Mutating a minibinder against a Sphingopyxis carrier domain protein

The starting design was a 63-residue minibinder that laid its first two helices across helices and loops of its target, a carrier domain-containing protein from Sphingopyxis sp. All structures and effects on binding described here were computed, not measured.

Target sequence: MATLAPPAPIVKSFPMKKVLDALTHELLGVAQSEALVRGITLPTAPADAVKAAVPMDSLTVVDALCVLDAIVGFQLKESIVQMGGYNSVEAALQNMIPKIEKAWLRKQGAKK

Starting binder sequence: PSREQREEFFKIYNALKESIKKGDRDRSRVVFNLIMALFGKVDDEEIKEKVEEVIRDYKEFIN

The two are predicted to dock like this:
């Protein structure tokens, strides 16, 4: 009777592409809504739209964060959102993505 | 806190009160957590009083 060997550990990698794509999509939706309210016309090309100056406060941005929970596999902390919010989708991505990855890495290794 | 930070706090505070009034549990959780993350330790007497109020209101709401 052979003894079962323990399974090898499963190494997961941060799902950067899925997180970036989903967060960009949600933030562009937020930016479109904010631009409409403010009478701003956003560029139609996403690459230009992410750079557009559209103020988004923390309350509106936090909704975009919550969509990511299913992708990362746990509830992201709202502290990822910067006090005062952001002035463009690009600024939000540059600020939030590193924090999300850090939170994910801590979750994977935090058996403390 | 700056004038802008106080304005942000009261916007979020009012959003929490509204979501609790509507019975929206998911929204209330998100907005409550945002208040605590951004303003839970702010050294402003009025904001501290409002934070204590929302802690009590939220705890009652989810029980």
């Amino acid at each position: 009777m052979a003894t079962l060997a323990p399974p090898a550990p499963i190494v997961k990698s941060f799902p950067m592409k899925k997180v970036l794509d989903a967060l960009t999509h949600e933030l562009l939706g937020v930016a479109q809504s904010e631009a409409l309210v403010r009478g701003i016309t956003l560029p139609t090309a996403p690459a230009d739209a992410v750079k557009a100056a559209v103020p988004m406060d923390s309350l509106t941005v936090v909704d975009a964060l919550c969509v990511l929970d299913a992708i990362v596999g746990f509830q992201l902390k709202e502290s990822i959102v910067q006090m005062g919010g952001y002035n463009s989708v690009e600024a939000a991505l540059q600020n939030m993505i590193p924090k999300i990855e850090k939170a994910w890495l801590r979750k994977q290794g935090a058996k403390k | 806190p700056s004038r802008e930070q106080r304005e942000e706090f009261f916007k979020i505070y009012n959003a929490l009160k509204e979501s609790i009034k509507k019975g929206d549990r998911d929204r209330s959780r998100v907005v409550f957590n945002l208040i605590m993350a951004l303003f839970g330790k702010v050294d402003d007497e009025e904001i501290k009083e409002k934070v204590e109020e929302v802690i009590r209101d939220y705890k009652e709401f989810i029980n």

The binder's A15, V30, V31 and L34 covered a nonpolar patch formed by target L59 and V62, while its Q5, E8, L38 and F39 gathered around target M83. Binder K11 and R27 formed salt bridges with target D57 and D63, respectively. Each round mutated the best design so far, called the template.

Round 1 tested E8D, and predicted affinity fell sharply. Binder E8 had touched target M83 and hydrogen-bonded to target S58 and the backbone of G84. The variant could not be placed reliably. Aspartate keeps the charge but is one carbon shorter, so it may have fallen short of those partners.

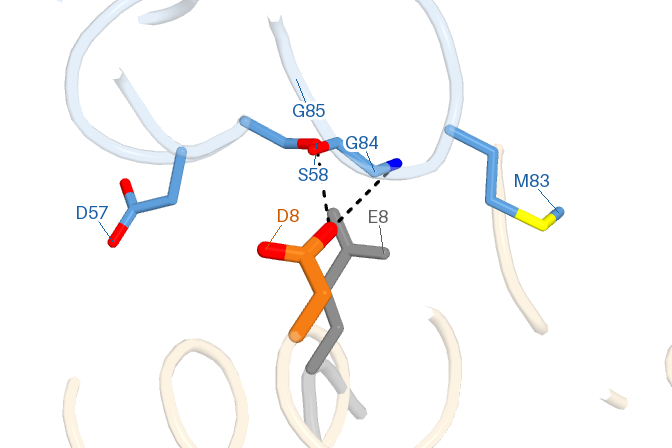
E8D near target S58, M83 and G84, with the old side chain gray, the new one orange and target residues blue. Dashes in these pictures mark polar contacts in a single prediction; the text goes by what most predictions agree on, which may be fewer bonds.

In round 2, the binder with L38H was a stronger predicted hit than the template. Histidine kept leucine's contact with target M83 and added a hydrogen bond to the backbone of target V81, while binder R29 gained a salt bridge to target E78. Loops often leave backbone groups free for hydrogen bonding, which a leucine side chain cannot exploit. This variant became the template.

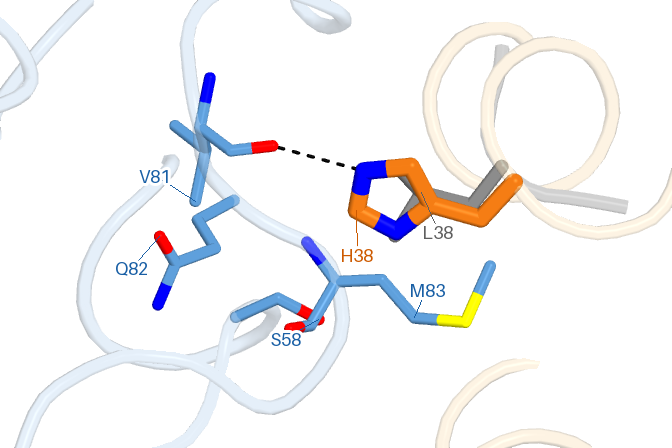
L38H beside target V81, Q82 and M83.

Round 3 assessed E8Q, and the variant was predicted to bind far less strongly than the template. Its position on the target was uncertain. Glutamine has about the reach of glutamate but no charge, suggesting that the bonds to target S58 and G84 depended on the carboxylate, a stronger acceptor.

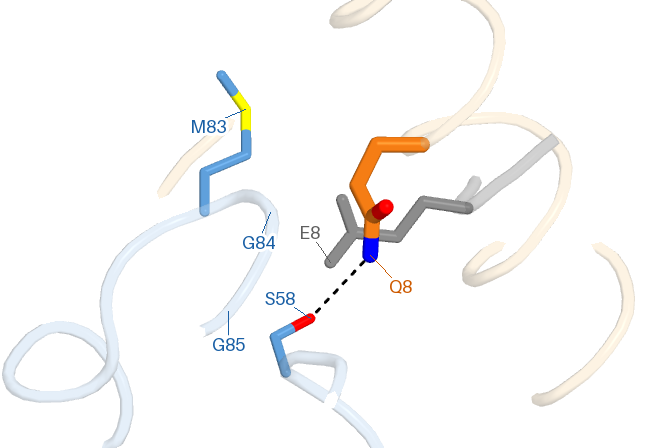
E8Q beside target S58, M83 and G84.

In round 4, L34V greatly lowered predicted binding. Binder L34 had nestled among target S58, L59, V62 and E78, and no dependable arrangement emerged with valine. Being shorter and branched near the backbone, valine probably filled that space poorly, and it is also less suited to a helix.

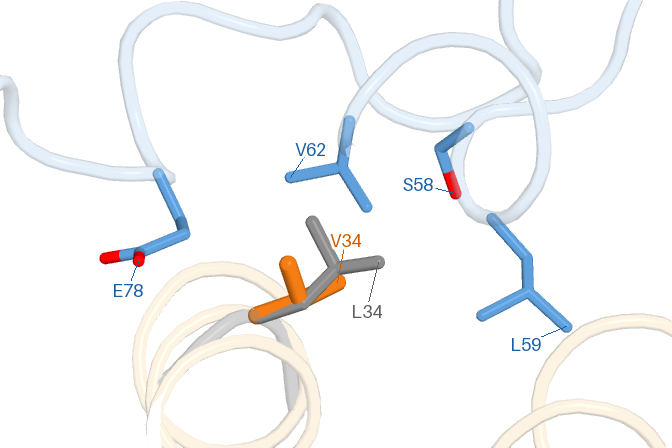
L34V among target S58, L59, V62 and E78.

The A37G variant of round 5 looked like a worse binder than the template in the prediction. Alanine's methyl group had rested against target S79, which glycine only grazed. New contacts appeared elsewhere, from binder E8 to target M83 and from binder I12 and R27 to target L59. They apparently did not offset the lost packing or glycine's tendency to loosen a helix.

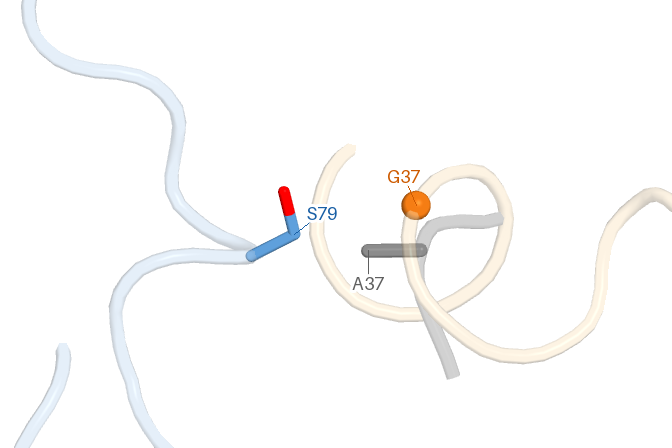
A37G next to target S79.

Round 6 tested A37G+H38Y, and predicted affinity improved. Glycine again only grazed target S79, and the extra contacts of round 5 returned. Tyrosine, however, lay against target S79 as well as M83, and extended the backbone hydrogen bonding from target V81 to Q82 and M83. Since A37G alone had scored worse, the gain pointed to tyrosine, although glycine may have made room for the larger ring. Both mutations entered the template.

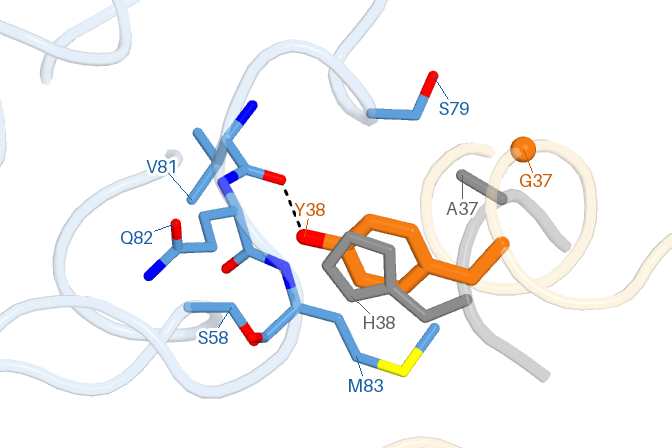
A37G+H38Y beside target S79, V81, Q82 and M83.

In round 7, the binder with V30H+Y38H was a far weaker predicted hit than the template. Binder H30 kept valine's contact with target V62, touched D63 and hydrogen-bonded to E78, but binder H38 lacked tyrosine's bonds to the target backbone at Q82 and M83. Rounds 5 and 6 had already favored tyrosine over histidine, so the reversal probably contributed. The effect of V30H alone remained unknown.

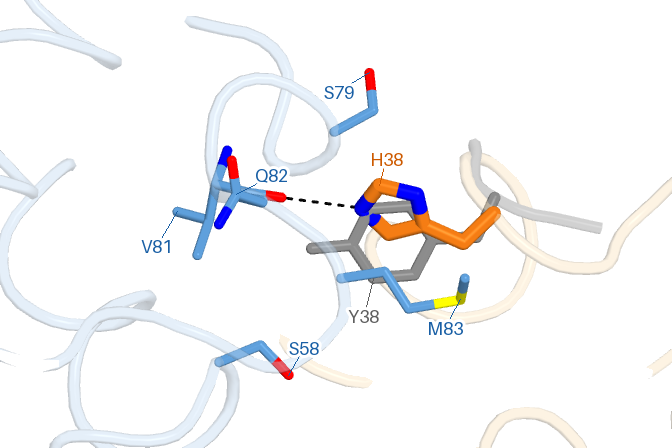
The Y38H mutation beside target S79, V81, Q82 and M83.

Round 8 examined Y38V, which was computed to bind much less strongly than the template. No trustworthy complex was obtained. Valine has neither the broad ring that had covered target S79 and M83 nor a polar group to offer the loop backbone, so a merely nonpolar side chain seemed insufficient.

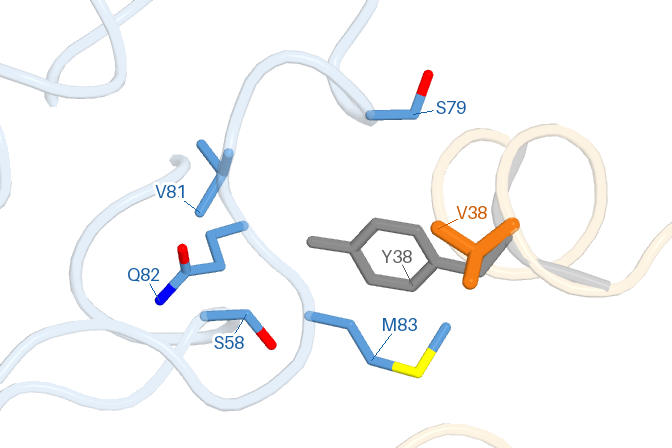
Y38V near target S79, V81, Q82 and M83.

In round 9, R27E lowered predicted binding steeply. Binder R27 had paired with target D63 and hydrogen-bonded to the backbone of target L59. The variant's placement was unresolved, but reversing the charge would be expected to turn attraction to that aspartate into repulsion.

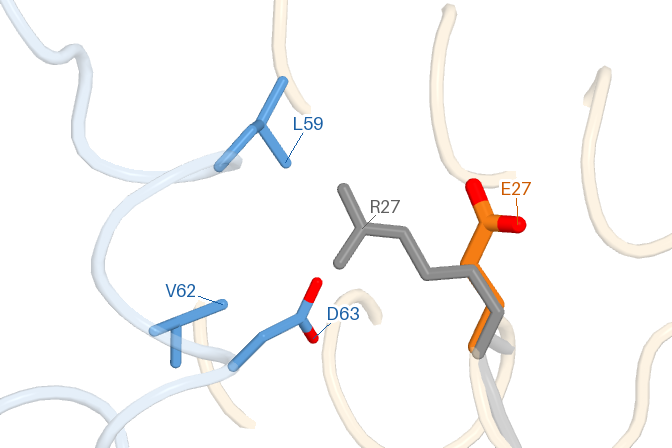
R27E near target L59, V62 and D63.

As modelled, the L34A variant of round 10 looked much worse at binding than the template. In this template, binder L34 leaned against target E78, whereas the variant found no clear binding position. Alanine suits helices well, so lost side-chain bulk was a likelier cause than a weakened helix.

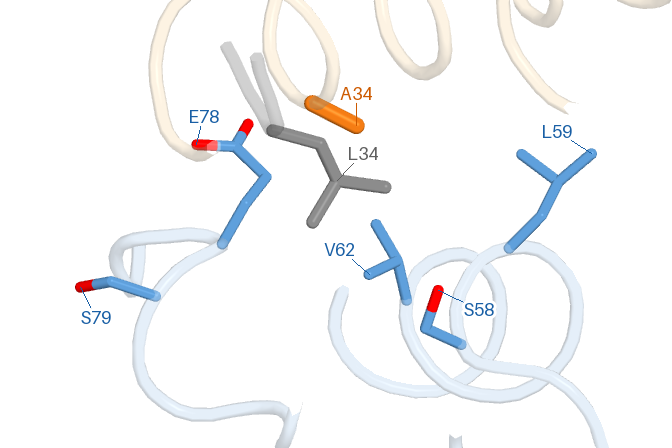
L34A among target S58, L59, V62, E78 and S79.

Round 11 introduced K11L+A15E, and predicted affinity dropped heavily. Binder K11 and A15 had both touched target L59, and the lysine had formed a salt bridge with target D57. Leucine cannot make that bridge, and glutamate would bring a charge up to a nonpolar side chain. With no reliable structure and neither mutation tested alone, the loss could not be assigned to either.

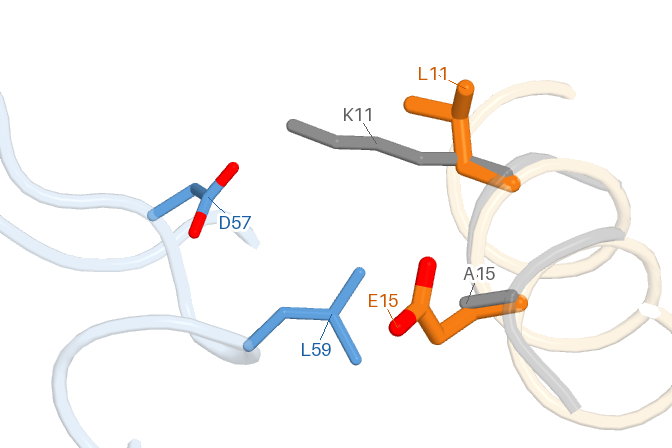
K11L+A15E beside target D57 and L59.

In round 12, the binder with E8D+N33K was a much weaker predicted hit than the template. Binder E8 had bonded to target S58 and G84, and binder N33 to target E78. Lysine might in principle pair with that target glutamate, but the complex was too uncertain to tell. E8D had been very costly in round 1 and may have been enough to explain this result.

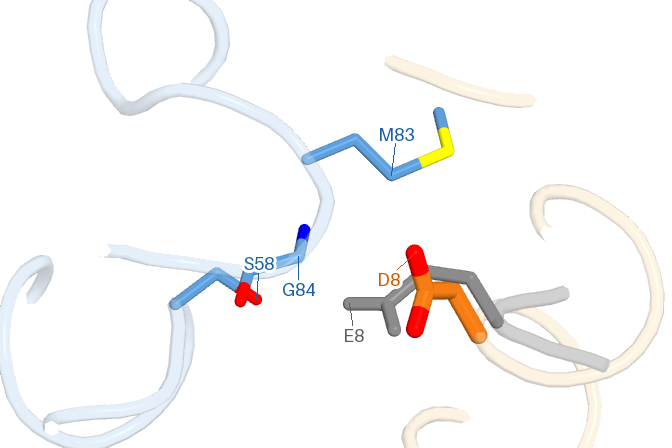
The E8D mutation near target S58, M83 and G84.

Round 13 assessed Y38G, and the variant was expected to bind far more weakly than the template. It had no well-defined place on the target. Glycine removes the whole side chain that had engaged target S79 and the loop from V81 to M83, which plausibly deprived the interface of an anchor.

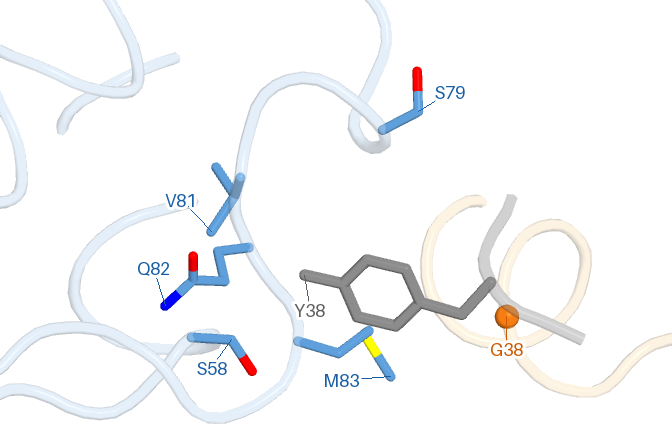
Y38G beside target S79, V81, Q82 and M83.

In round 14, V30E raised predicted binding. Glutamate preserved valine's contact with target V62 and also reached target D63. That brought like charges close together, which is normally unfavorable, so the contacts did not readily explain the gain. V30E was carried into the template.

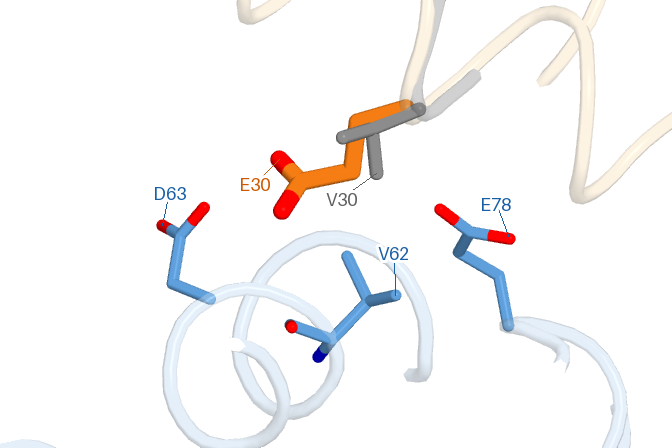
V30E near target V62, D63 and E78.

The R27F variant of round 15 looked like a far poorer binder than the template in the prediction. Its contacts could not be established. Phenylalanine is large but can supply neither arginine's salt bridge to target D63 nor its hydrogen bond to the target L59 backbone, suggesting that bulk was no substitute for polar interactions.

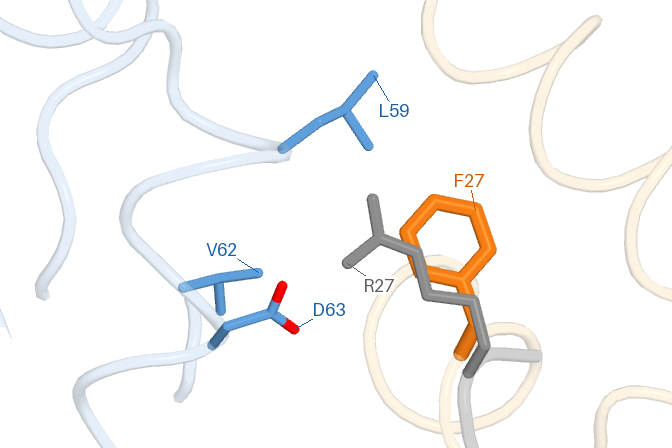
R27F beside target L59, V62 and D63.

Round 16 tried E8L, and computed affinity worsened greatly. No convincing bound arrangement appeared. Leucine might have matched glutamate's contact with target M83, but its side chain cannot hydrogen-bond to target S58 or G84. Together with E8D and E8Q, this implied that the position needed both length and charge.

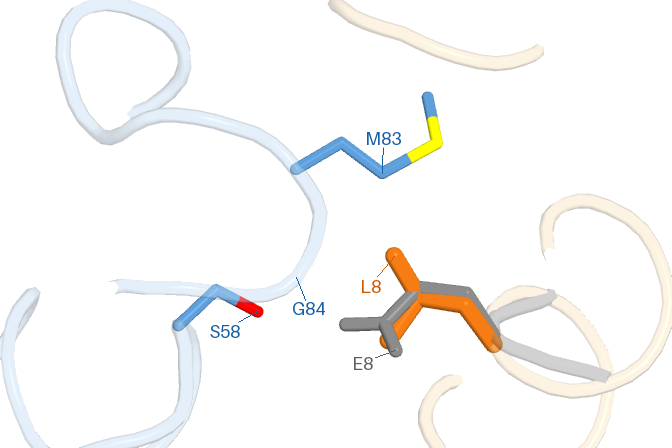
E8L near target S58, M83 and G84.

In round 17, the binder with L34Y was a far weaker predicted hit than the template. Leucine had sat against target S58 and E78, and the tyrosine variant could not be positioned with any certainty. Its rigid ring may have crowded a space that valine and alanine had been too small to fill.

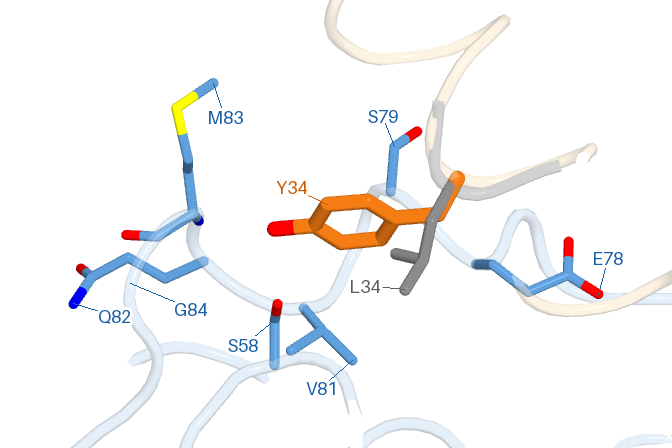
L34Y near target S58, E78 and S79.

Round 18 examined R27M, which was predicted to bind much less strongly than the template. The binding geometry was again doubtful. Methionine is long and flexible like arginine, but offers no charge for target D63 and no donor for the target L59 backbone. As with R27E and R27F, losing those interactions was the likely cause.

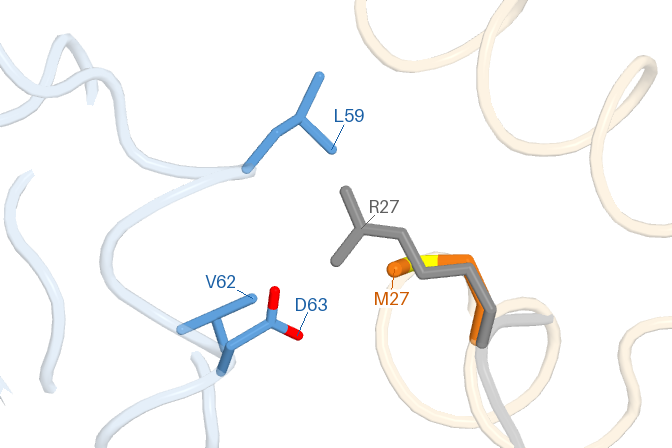
R27M beside target L59, V62 and D63.

The best design overall was the template from round 14. It differed from the start by V30E+A37G+L38Y and was predicted to bind far better, with a confidently modelled interface.

Final binder sequence: PSREQREEFFKIYNALKESIKKGDRDRSREVFNLIMGYFGKVDDEEIKEKVEEVIRDYKEFIN

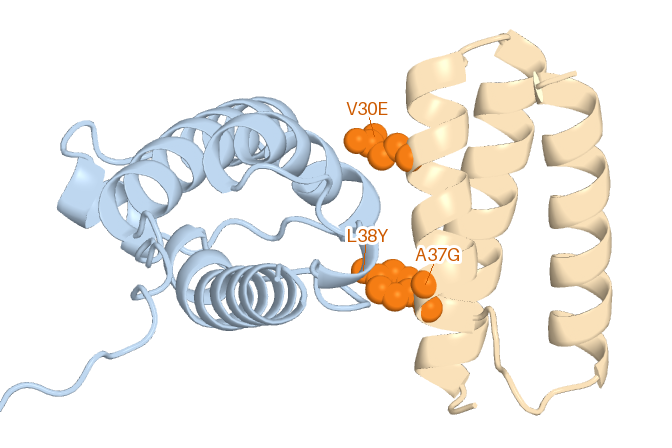
The whole final complex, with the target pale blue, the binder pale orange and the side chains that differ from the start as orange spheres.

Against this target, the predictions favored a binder that both surrounded target M83 and hydrogen-bonded to the backbone of its loop. Tyrosine at binder position 38 did this best of the residues tried, combining a broad ring with a polar tip. Binder position 8 called for a full-length glutamate facing target S58 and G84, position 27 for arginine facing target D63, and position 34 for a nonpolar side chain of leucine's size and shape.

Around these anchors, the favored design covered target L59 with binder I12, A15 and V31, and kept binder K11 by target D57 and binder N33 by target E78, though none of these was tested alone. Binder E30 was preferred to valine for unclear reasons, and G37 was part of a gain only alongside Y38. The predictions argued against shortening or neutralizing binder E8, removing the positive charge of R27, shrinking or enlarging L34, and trading Y38 for a smaller side chain.